# Designing a minibinder against ribosomal protein uL24c

A phenylalanine on a β-strand, with lysines and isoleucines nearby, is the most distinctive residue of this site on large ribosomal subunit protein uL24c from Pyropia yezoensis. All structures and binding effects described here came from a prediction model, not from experiments.

Target sequence: MKGPSKTTKNNTKIKLKKGDLVQVISGSDKTKTGEIIAIIYKTNKVIVKGINLKVKHKKPQQEGETGEIIKFEAPIHTSNVMLFSEQNNIASRSSVIINDKGQKIRKLKKTGELIK

Starting binder: GPDDMPVSPNELLEEARRTLRVLREEGYSEENLRAAMNYIRWEVFGGGVRTKRQVRRALREFLEEQ

Here is the predicted structure of the unmutated complex.
């Protein structure tokens, strides 16, 4: 078997999770929202559906081959996004609280919404 | 070895597709495999990986953290 699961070397206290709805708070995608589809703990980045789209043109290499346009969401740093409340239409930071069952859940500071 | 030689971005992406086909058989979700392809494209076009071995390592490390 190749080596074990990688031990996290960087910040492991990322409060964002796959499936979270976030809003971009800086850069060219500012104000856009999207769902987190992956988290890169090593560099504190996330991949957000529809956000930070890169377009690369793959030229035909042989006669008869058509060129391609490759589009993909590139990672963005977690400091450039915030959890987004659709219900209140606002981005918010969160804090961690413990519910009655002893589980850690997240609470949006601006709205008080609880998310798991 | 030959897997440690720098190769073109197109060859790296070819290796990525081949690697992801293998990893699909290990049970990773289609969503995670698509995210892995997005990630490796970023690394390839940004110069963060340059050899076939680096591509395979980066993909496995990415998927194991998801």
């Amino acid at each position: 078997m190749k080596g074990p699961s990688k031990t996290t070397k960087n910040n492991t206290k990322i409060k964002l999770k796959k499936g979270d709805l976030v809003q971009v708070i800086s850069g060219s995608d500012k104000t856009k929202t999207g769902e987190i589809i992956a988290i890169i703990y090593k560099t504190n980045k996330v991949i957000v559906k529809g956000i930070n789209l890169k377009v690369k043109h793959k030229k035909p290499q042989q006669e008869g081959e058509t060129g391609e346009i490759i589009k993909f969401e590139a990672p963005i740093h977690t400091s450039n996004v915030m959890l987004f409340s659709e219900q209140n239409n606002i981005a918010s930071r969160s804090s961690v609280i413990i519910n009655d069952k002893g589980q850690k859940i997240r609470k949006l500071k601006k709205t008080g919404e609880l998310i798991k | 070895g030959p897997d440690d030689m720098p190769v073109s971005p197109n060859e790296l992406l070819e290796e990525a597709r081949r690697t992801l086909r293998v990893l699909r058989e290990e049970g990773y979700s289609e969503e995670n495999l698509r995210a892995a392809m997005n990630y490796i494209r970023w690394e390839v076009f940004g110069g963060g990986v340059r050899t076939k071995r680096q591509v395979r390592r980066a993909l496995r490390e990415f998927l194991e953290e998801q």

That phenylalanine is target F72. The 66-residue binder initially met it with N38, R41, W42 and F45 from helix 2, while helix 3 laid F62 against a nonpolar patch formed by target A38, I40 and I47. Each mutant was made from the best design so far and compared with it. All replacements were in the binder.

Mutant 1. N32W+R41W changed two helix 2 residues: N32 had hydrogen-bonded to target K18, and R41 had rested against target I70 and F72. The mutant was predicted to bind far more weakly. It could not be placed reliably on the target. One or both tryptophans may have been too bulky.

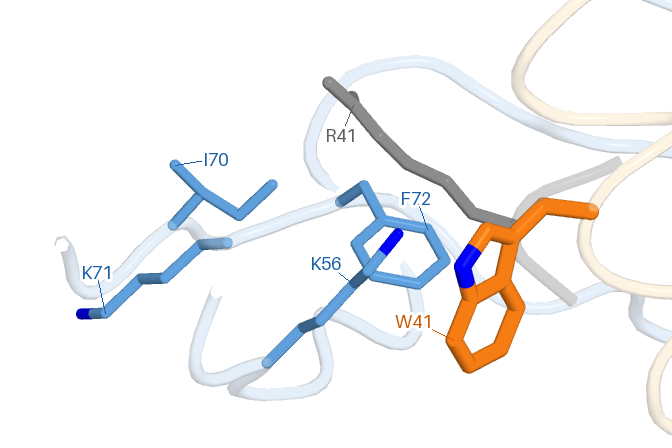
R41W beside target K56, I70, K71 and F72, with the old side chain gray, the new one orange and target residues blue. Dashes in these pictures mark polar contacts in a single prediction; the text counts only contacts that most of the models share.

Mutant 2. N32K+E61D altered the partner of target K18 and a helix 3 residue with no lasting contact. The pair was predicted to destabilize the complex. Binder K32 only grazed K18, and D61 stayed free. The lost hydrogen bond and the proximity of two positive charges were plausible causes.

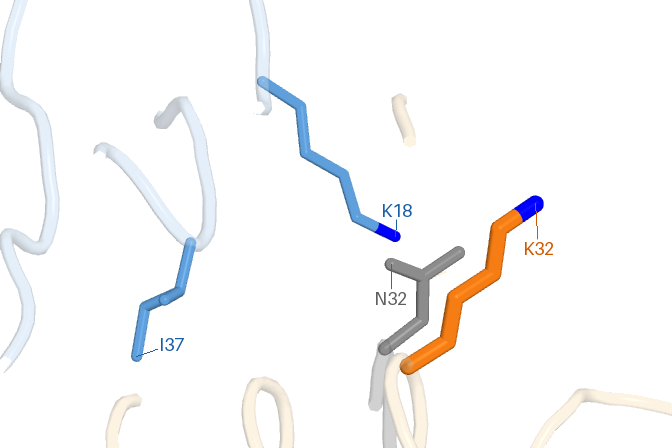
N32K with target K18 and I37.

Mutant 3. F62W+E64D enlarged the helix 3 ring lying on target A38, I40 and I47, and shortened a glutamate that brushed target P4, S5 and K6. Much weaker binding was predicted, with no dependable arrangement of the chains. The nonpolar patch may not have accommodated tryptophan, although E64D could have contributed.

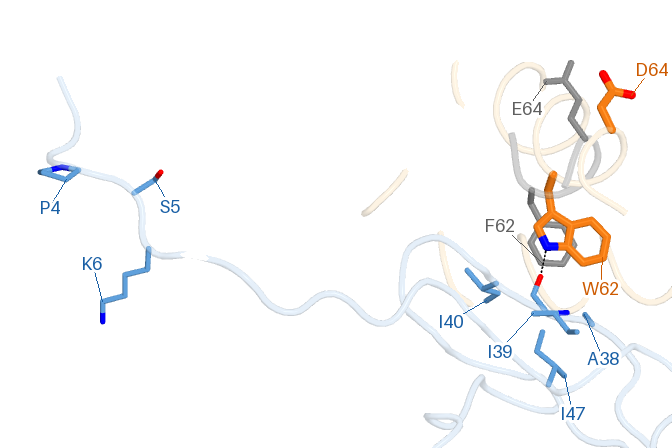
F62W+E64D with target P4, S5, K6, A38, I40 and I47.

Mutant 4. N10R+F45L replaced a helix 1 asparagine touching target K58 and Q61, and the helix 2 ring against target K56 and F72. This mutant was predicted to bind more weakly, and its position was uncertain. Arginine may have been repelled by K58, or leucine may have covered F72 less well than a flat ring.

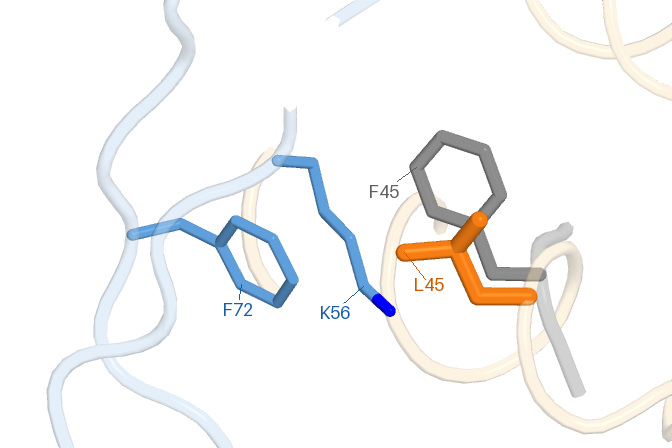
F45L with target K56 and F72.

Mutant 5. E31K+F45H reversed a helix 2 negative charge near target E35 and again changed the ring against K56 and F72. The replacements were predicted to destabilize the complex. No trustworthy contacts emerged, but the smaller, more polar histidine may have cost more than the charge reversal offered.

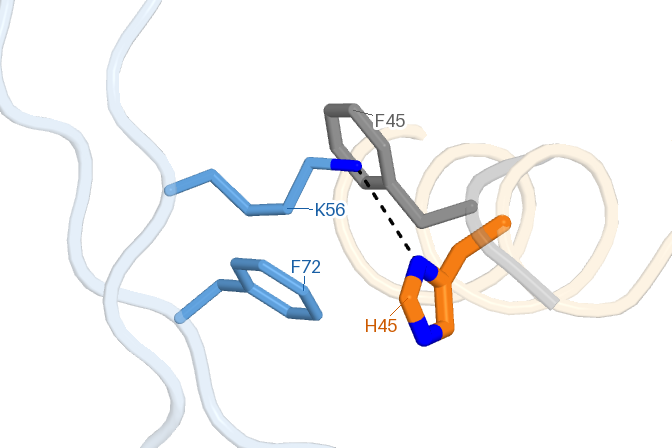
F45H with target K56 and F72.

Mutant 6. N38W+Y39L changed neighbors in helix 2. N38 had touched target F72 and hydrogen-bonded to E73, while Y39 had leaned on target I40. The mutant was predicted to bind far more weakly and found no well-defined placement. Crowding near F72 or poorer coverage of I40 could explain this.

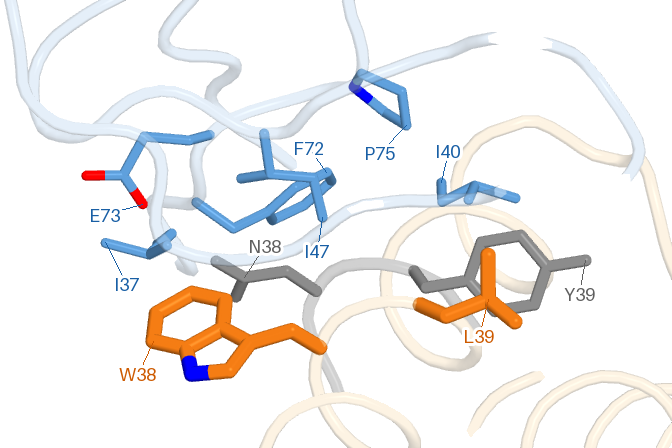
N38W+Y39L with target I40, I47, F72 and E73.

Mutant 7. E61Q+Q66F neutralized a free helix 3 glutamate and replaced the terminal glutamine, which had touched target A38 and hydrogen-bonded to the I39 backbone. A large destabilization was predicted, leaving the binding geometry unresolved. Phenylalanine's nonpolar side chain may have suited this strand edge poorly.

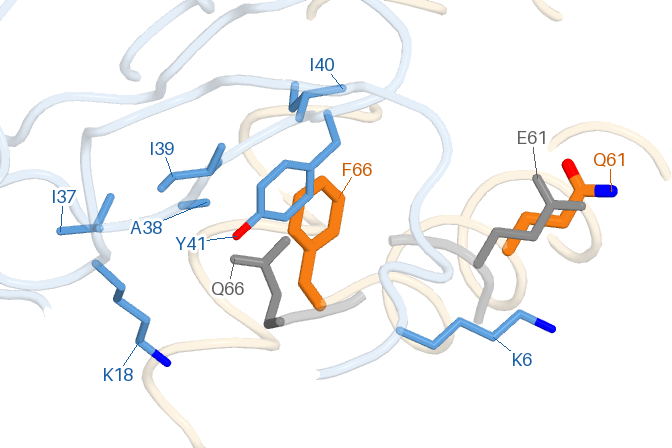
E61Q+Q66F with target K18, A38, I39 and Y41.

Mutant 8. R17I+N32E removed a helix 1 positive charge near target K58 and changed the asparagine bonded to target K18. Binding was predicted to be weaker. Binder I17 made no lasting contact, E32 only brushed K18, and F62 lost target I47. Even an opposite charge did not preserve the bond to K18, suggesting that asparagine's geometry mattered.

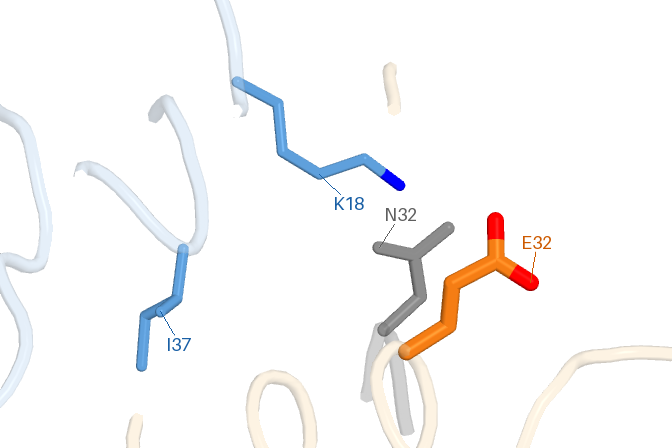
N32E with target K18 and I37.

Mutant 9. E61Y+E65Y replaced two helix 3 glutamates, of which only E65 had a steady partner, target Y41. The mutant was predicted to bind more weakly. Its placement was too uncertain for contacts to explain why.

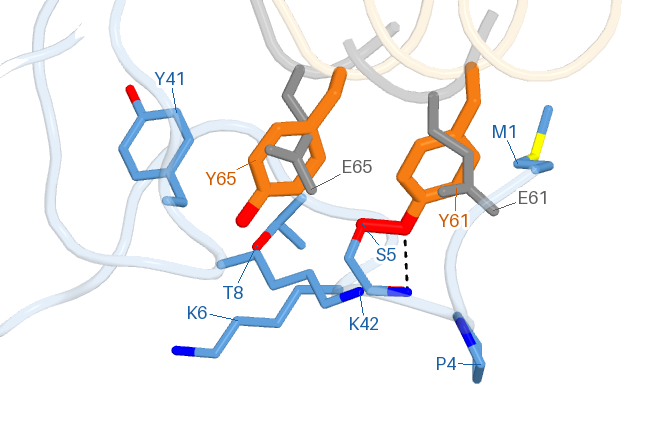
E61Y+E65Y with target K6, Y41 and K42.

Mutant 10. F62S+E65L changed the helix 3 residues lying on the nonpolar patch and on target Y41. Together they were predicted to destabilize the complex greatly, and no reliable structure resulted. Serine probably left the patch uncovered. Alongside mutant 3, this suggested a preference for phenylalanine's size, though neither mutant isolated position 62.

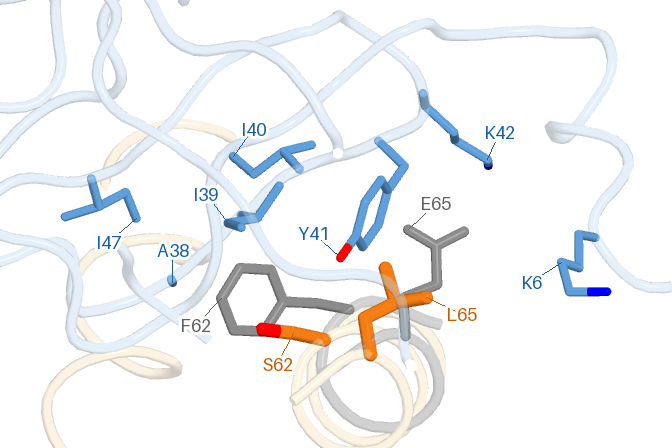
F62S+E65L with target A38, I40, Y41 and I47.

Mutant 11. W42S+E64R shrank the helix 2 tryptophan touching target K54, F72, A74 and P75, and reversed a charge near the target's N-terminus. This mutant was predicted to bind more tightly and replaced the starting binder as the best design so far. S42 kept target F72 and A74, while R64 only grazed target S5 and K6. Binder N38 gained packing against target E73 and a hydrogen bond to its backbone, and R41 bonded to the target K71 backbone. Removing bulk may have let helix 2 settle against the strand.

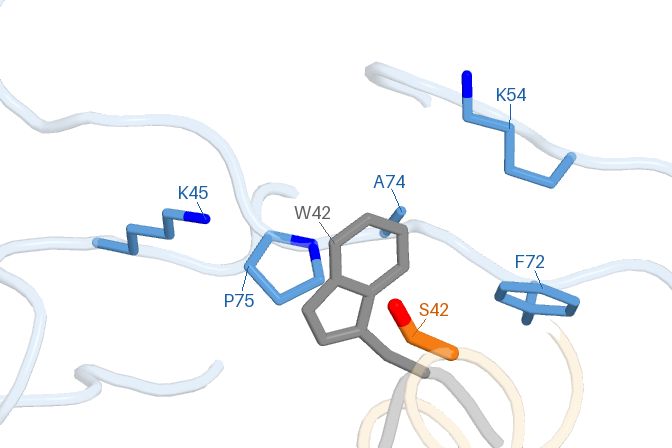
W42S with target K54, F72, A74 and P75.

Mutant 12. R17E+Q66Y reversed the charge near target K58 and replaced the glutamine contacting target A38 and I39. Far weaker binding was predicted. Y66 kept the I39 backbone bond and touched target K18, but E17 found no steady partner, the binder shifted, and R41 lost its bond to target K71. Accommodating a terminal ring may have displaced the binder.

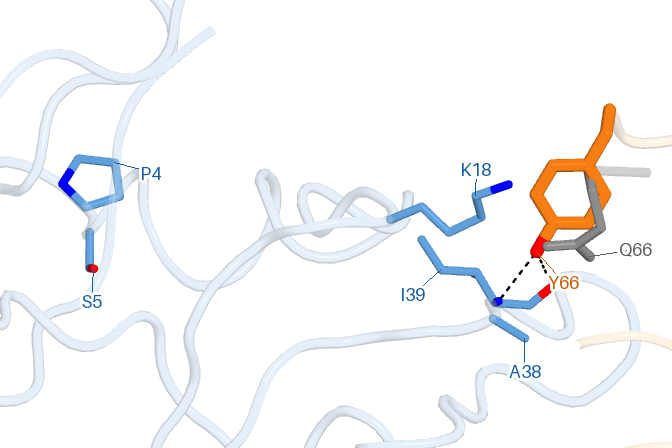
Q66Y with target K18, A38 and I39.

Mutant 13. S29K+R41Y changed a free loop serine and the arginine that lay on target I70 and F72 and bonded to K71. The pair was predicted to stabilize the complex and was carried forward. Binder Y41 kept the packing without the hydrogen bond, K29 stayed free, and N10 gained contact with target Q61. Binder E31 also no longer sat near target E35. Aromatic packing or reduced repulsion could have supplied the gain.

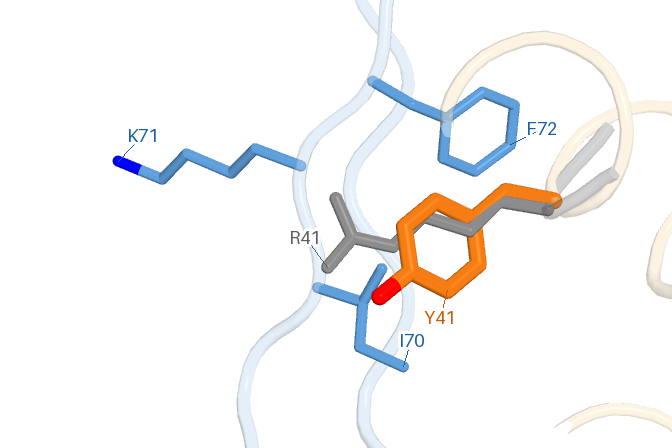
R41Y with target I70, K71 and F72.

Mutant 14. N38T+G46E replaced the asparagine contacting target F72 and the E73 backbone, plus a helix 2 glycine with no steady partner. The mutant was predicted to bind more tightly and became the best design so far. T38 rested on E73 without the hydrogen bond, and Y39 gained target I47. E46 lay against target K54 and F72 and formed a salt bridge with K56. That charge pairing was a plausible benefit, as was removing a flexible glycine from a helix, but T38 may have shared the credit.

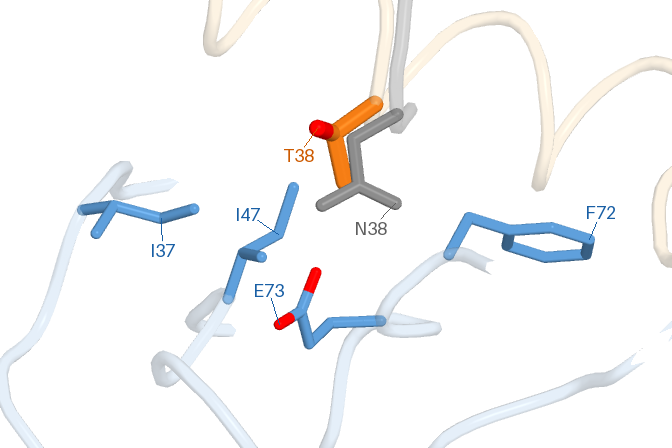
N38T with target I37, I47, F72 and E73.

Mutant 15. A35V+F45Y enlarged a helix 2 alanine grazing target I37 and added a hydroxyl to the ring on target K56, I70 and F72. Predicted binding was essentially unchanged, and neither replacement was kept. V35 sat against I37, while Y45 retained the same partners. Compared with leucine and histidine earlier, this hinted that a six-membered aromatic ring suited position 45.

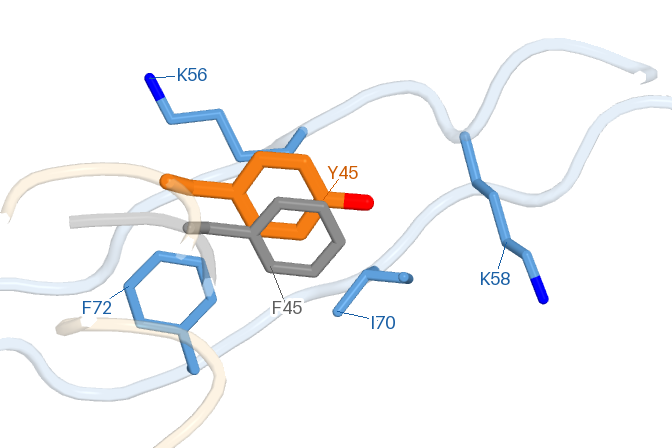
F45Y with target K56, K58, I70 and F72.

Mutant 16. L13F+Q66R changed a helix 1 leucine brushing target I70 and the glutamine bonded to target I39. These replacements were predicted to destabilize the complex severely. F13 reached I70, but R66 held no lasting contact. Losing the terminal hydrogen bond probably outweighed any gain in packing.

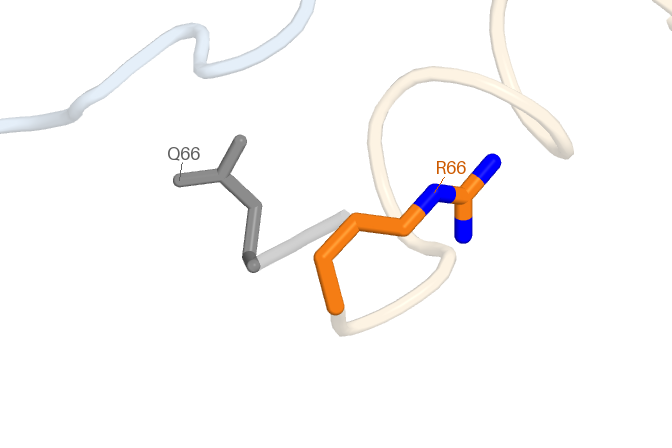
Q66R, with the old binder laid onto the new pose and no target residue near enough to draw.

Mutant 17. Y41F+S42R removed the hydroxyl from the binder ring on target I70 and F72, and lengthened the serine against F72 and A74. The mutant was predicted to bind much more weakly and could not be positioned with confidence. Renewed bulk at position 42, now positively charged near target K54, was a likely cause, although the hydroxyl may also have mattered.

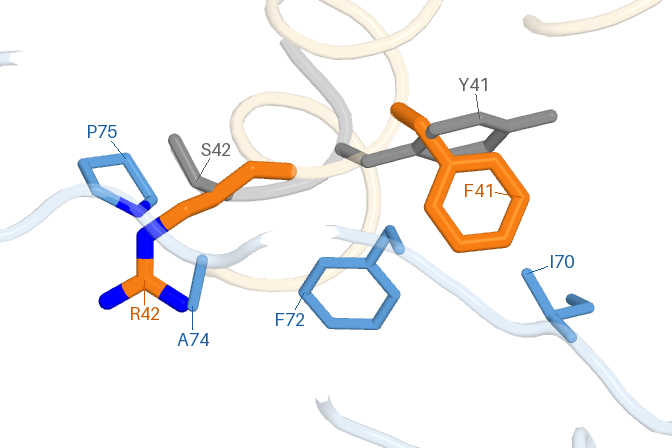
Y41F+S42R with target I70, F72, A74 and P75.

The best design overall was mutant 14, carrying S29K+N38T+R41Y+W42S+G46E+E64R. It was predicted to bind far more tightly than the starting binder, with a confidently modelled interface.

Final binder: GPDDMPVSPNELLEEARRTLRVLREEGYKEENLRAAMTYIYSEVFEGGVRTKRQVRRALREFLREQ

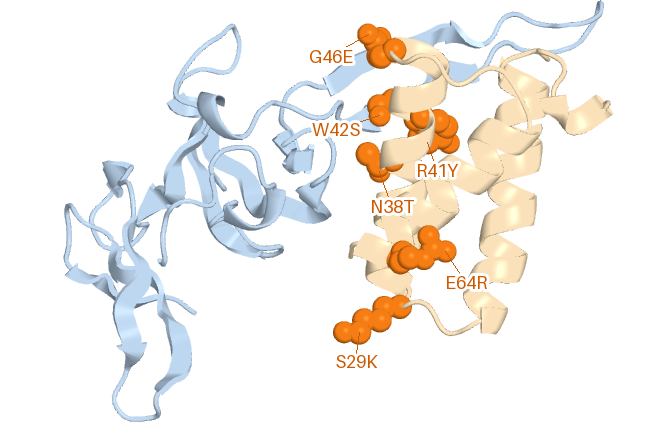
The final complex, with the target pale blue, the binder pale orange and side chains that differ from the start as orange spheres.

Because replacements came in pairs, the preferences of single positions remain inferences. Around target I70 and F72, the predictions favored aromatic rings at binder positions 41 and 45, a small residue at 42, a compact threonine at 38, and a glutamate at 46 to pair with target K56. On the nonpolar patch, they favored keeping binder Y39 and F62. At the edges, they favored the neutral amides N32 and Q66, hydrogen-bonded to target K18 and the I39 backbone, respectively. They disfavored designs with tryptophan at 32, 38, 41 or 62, large side chains at 42, leucine or histidine at 45, serine at 62, or charged or aromatic substitutes for those two amides.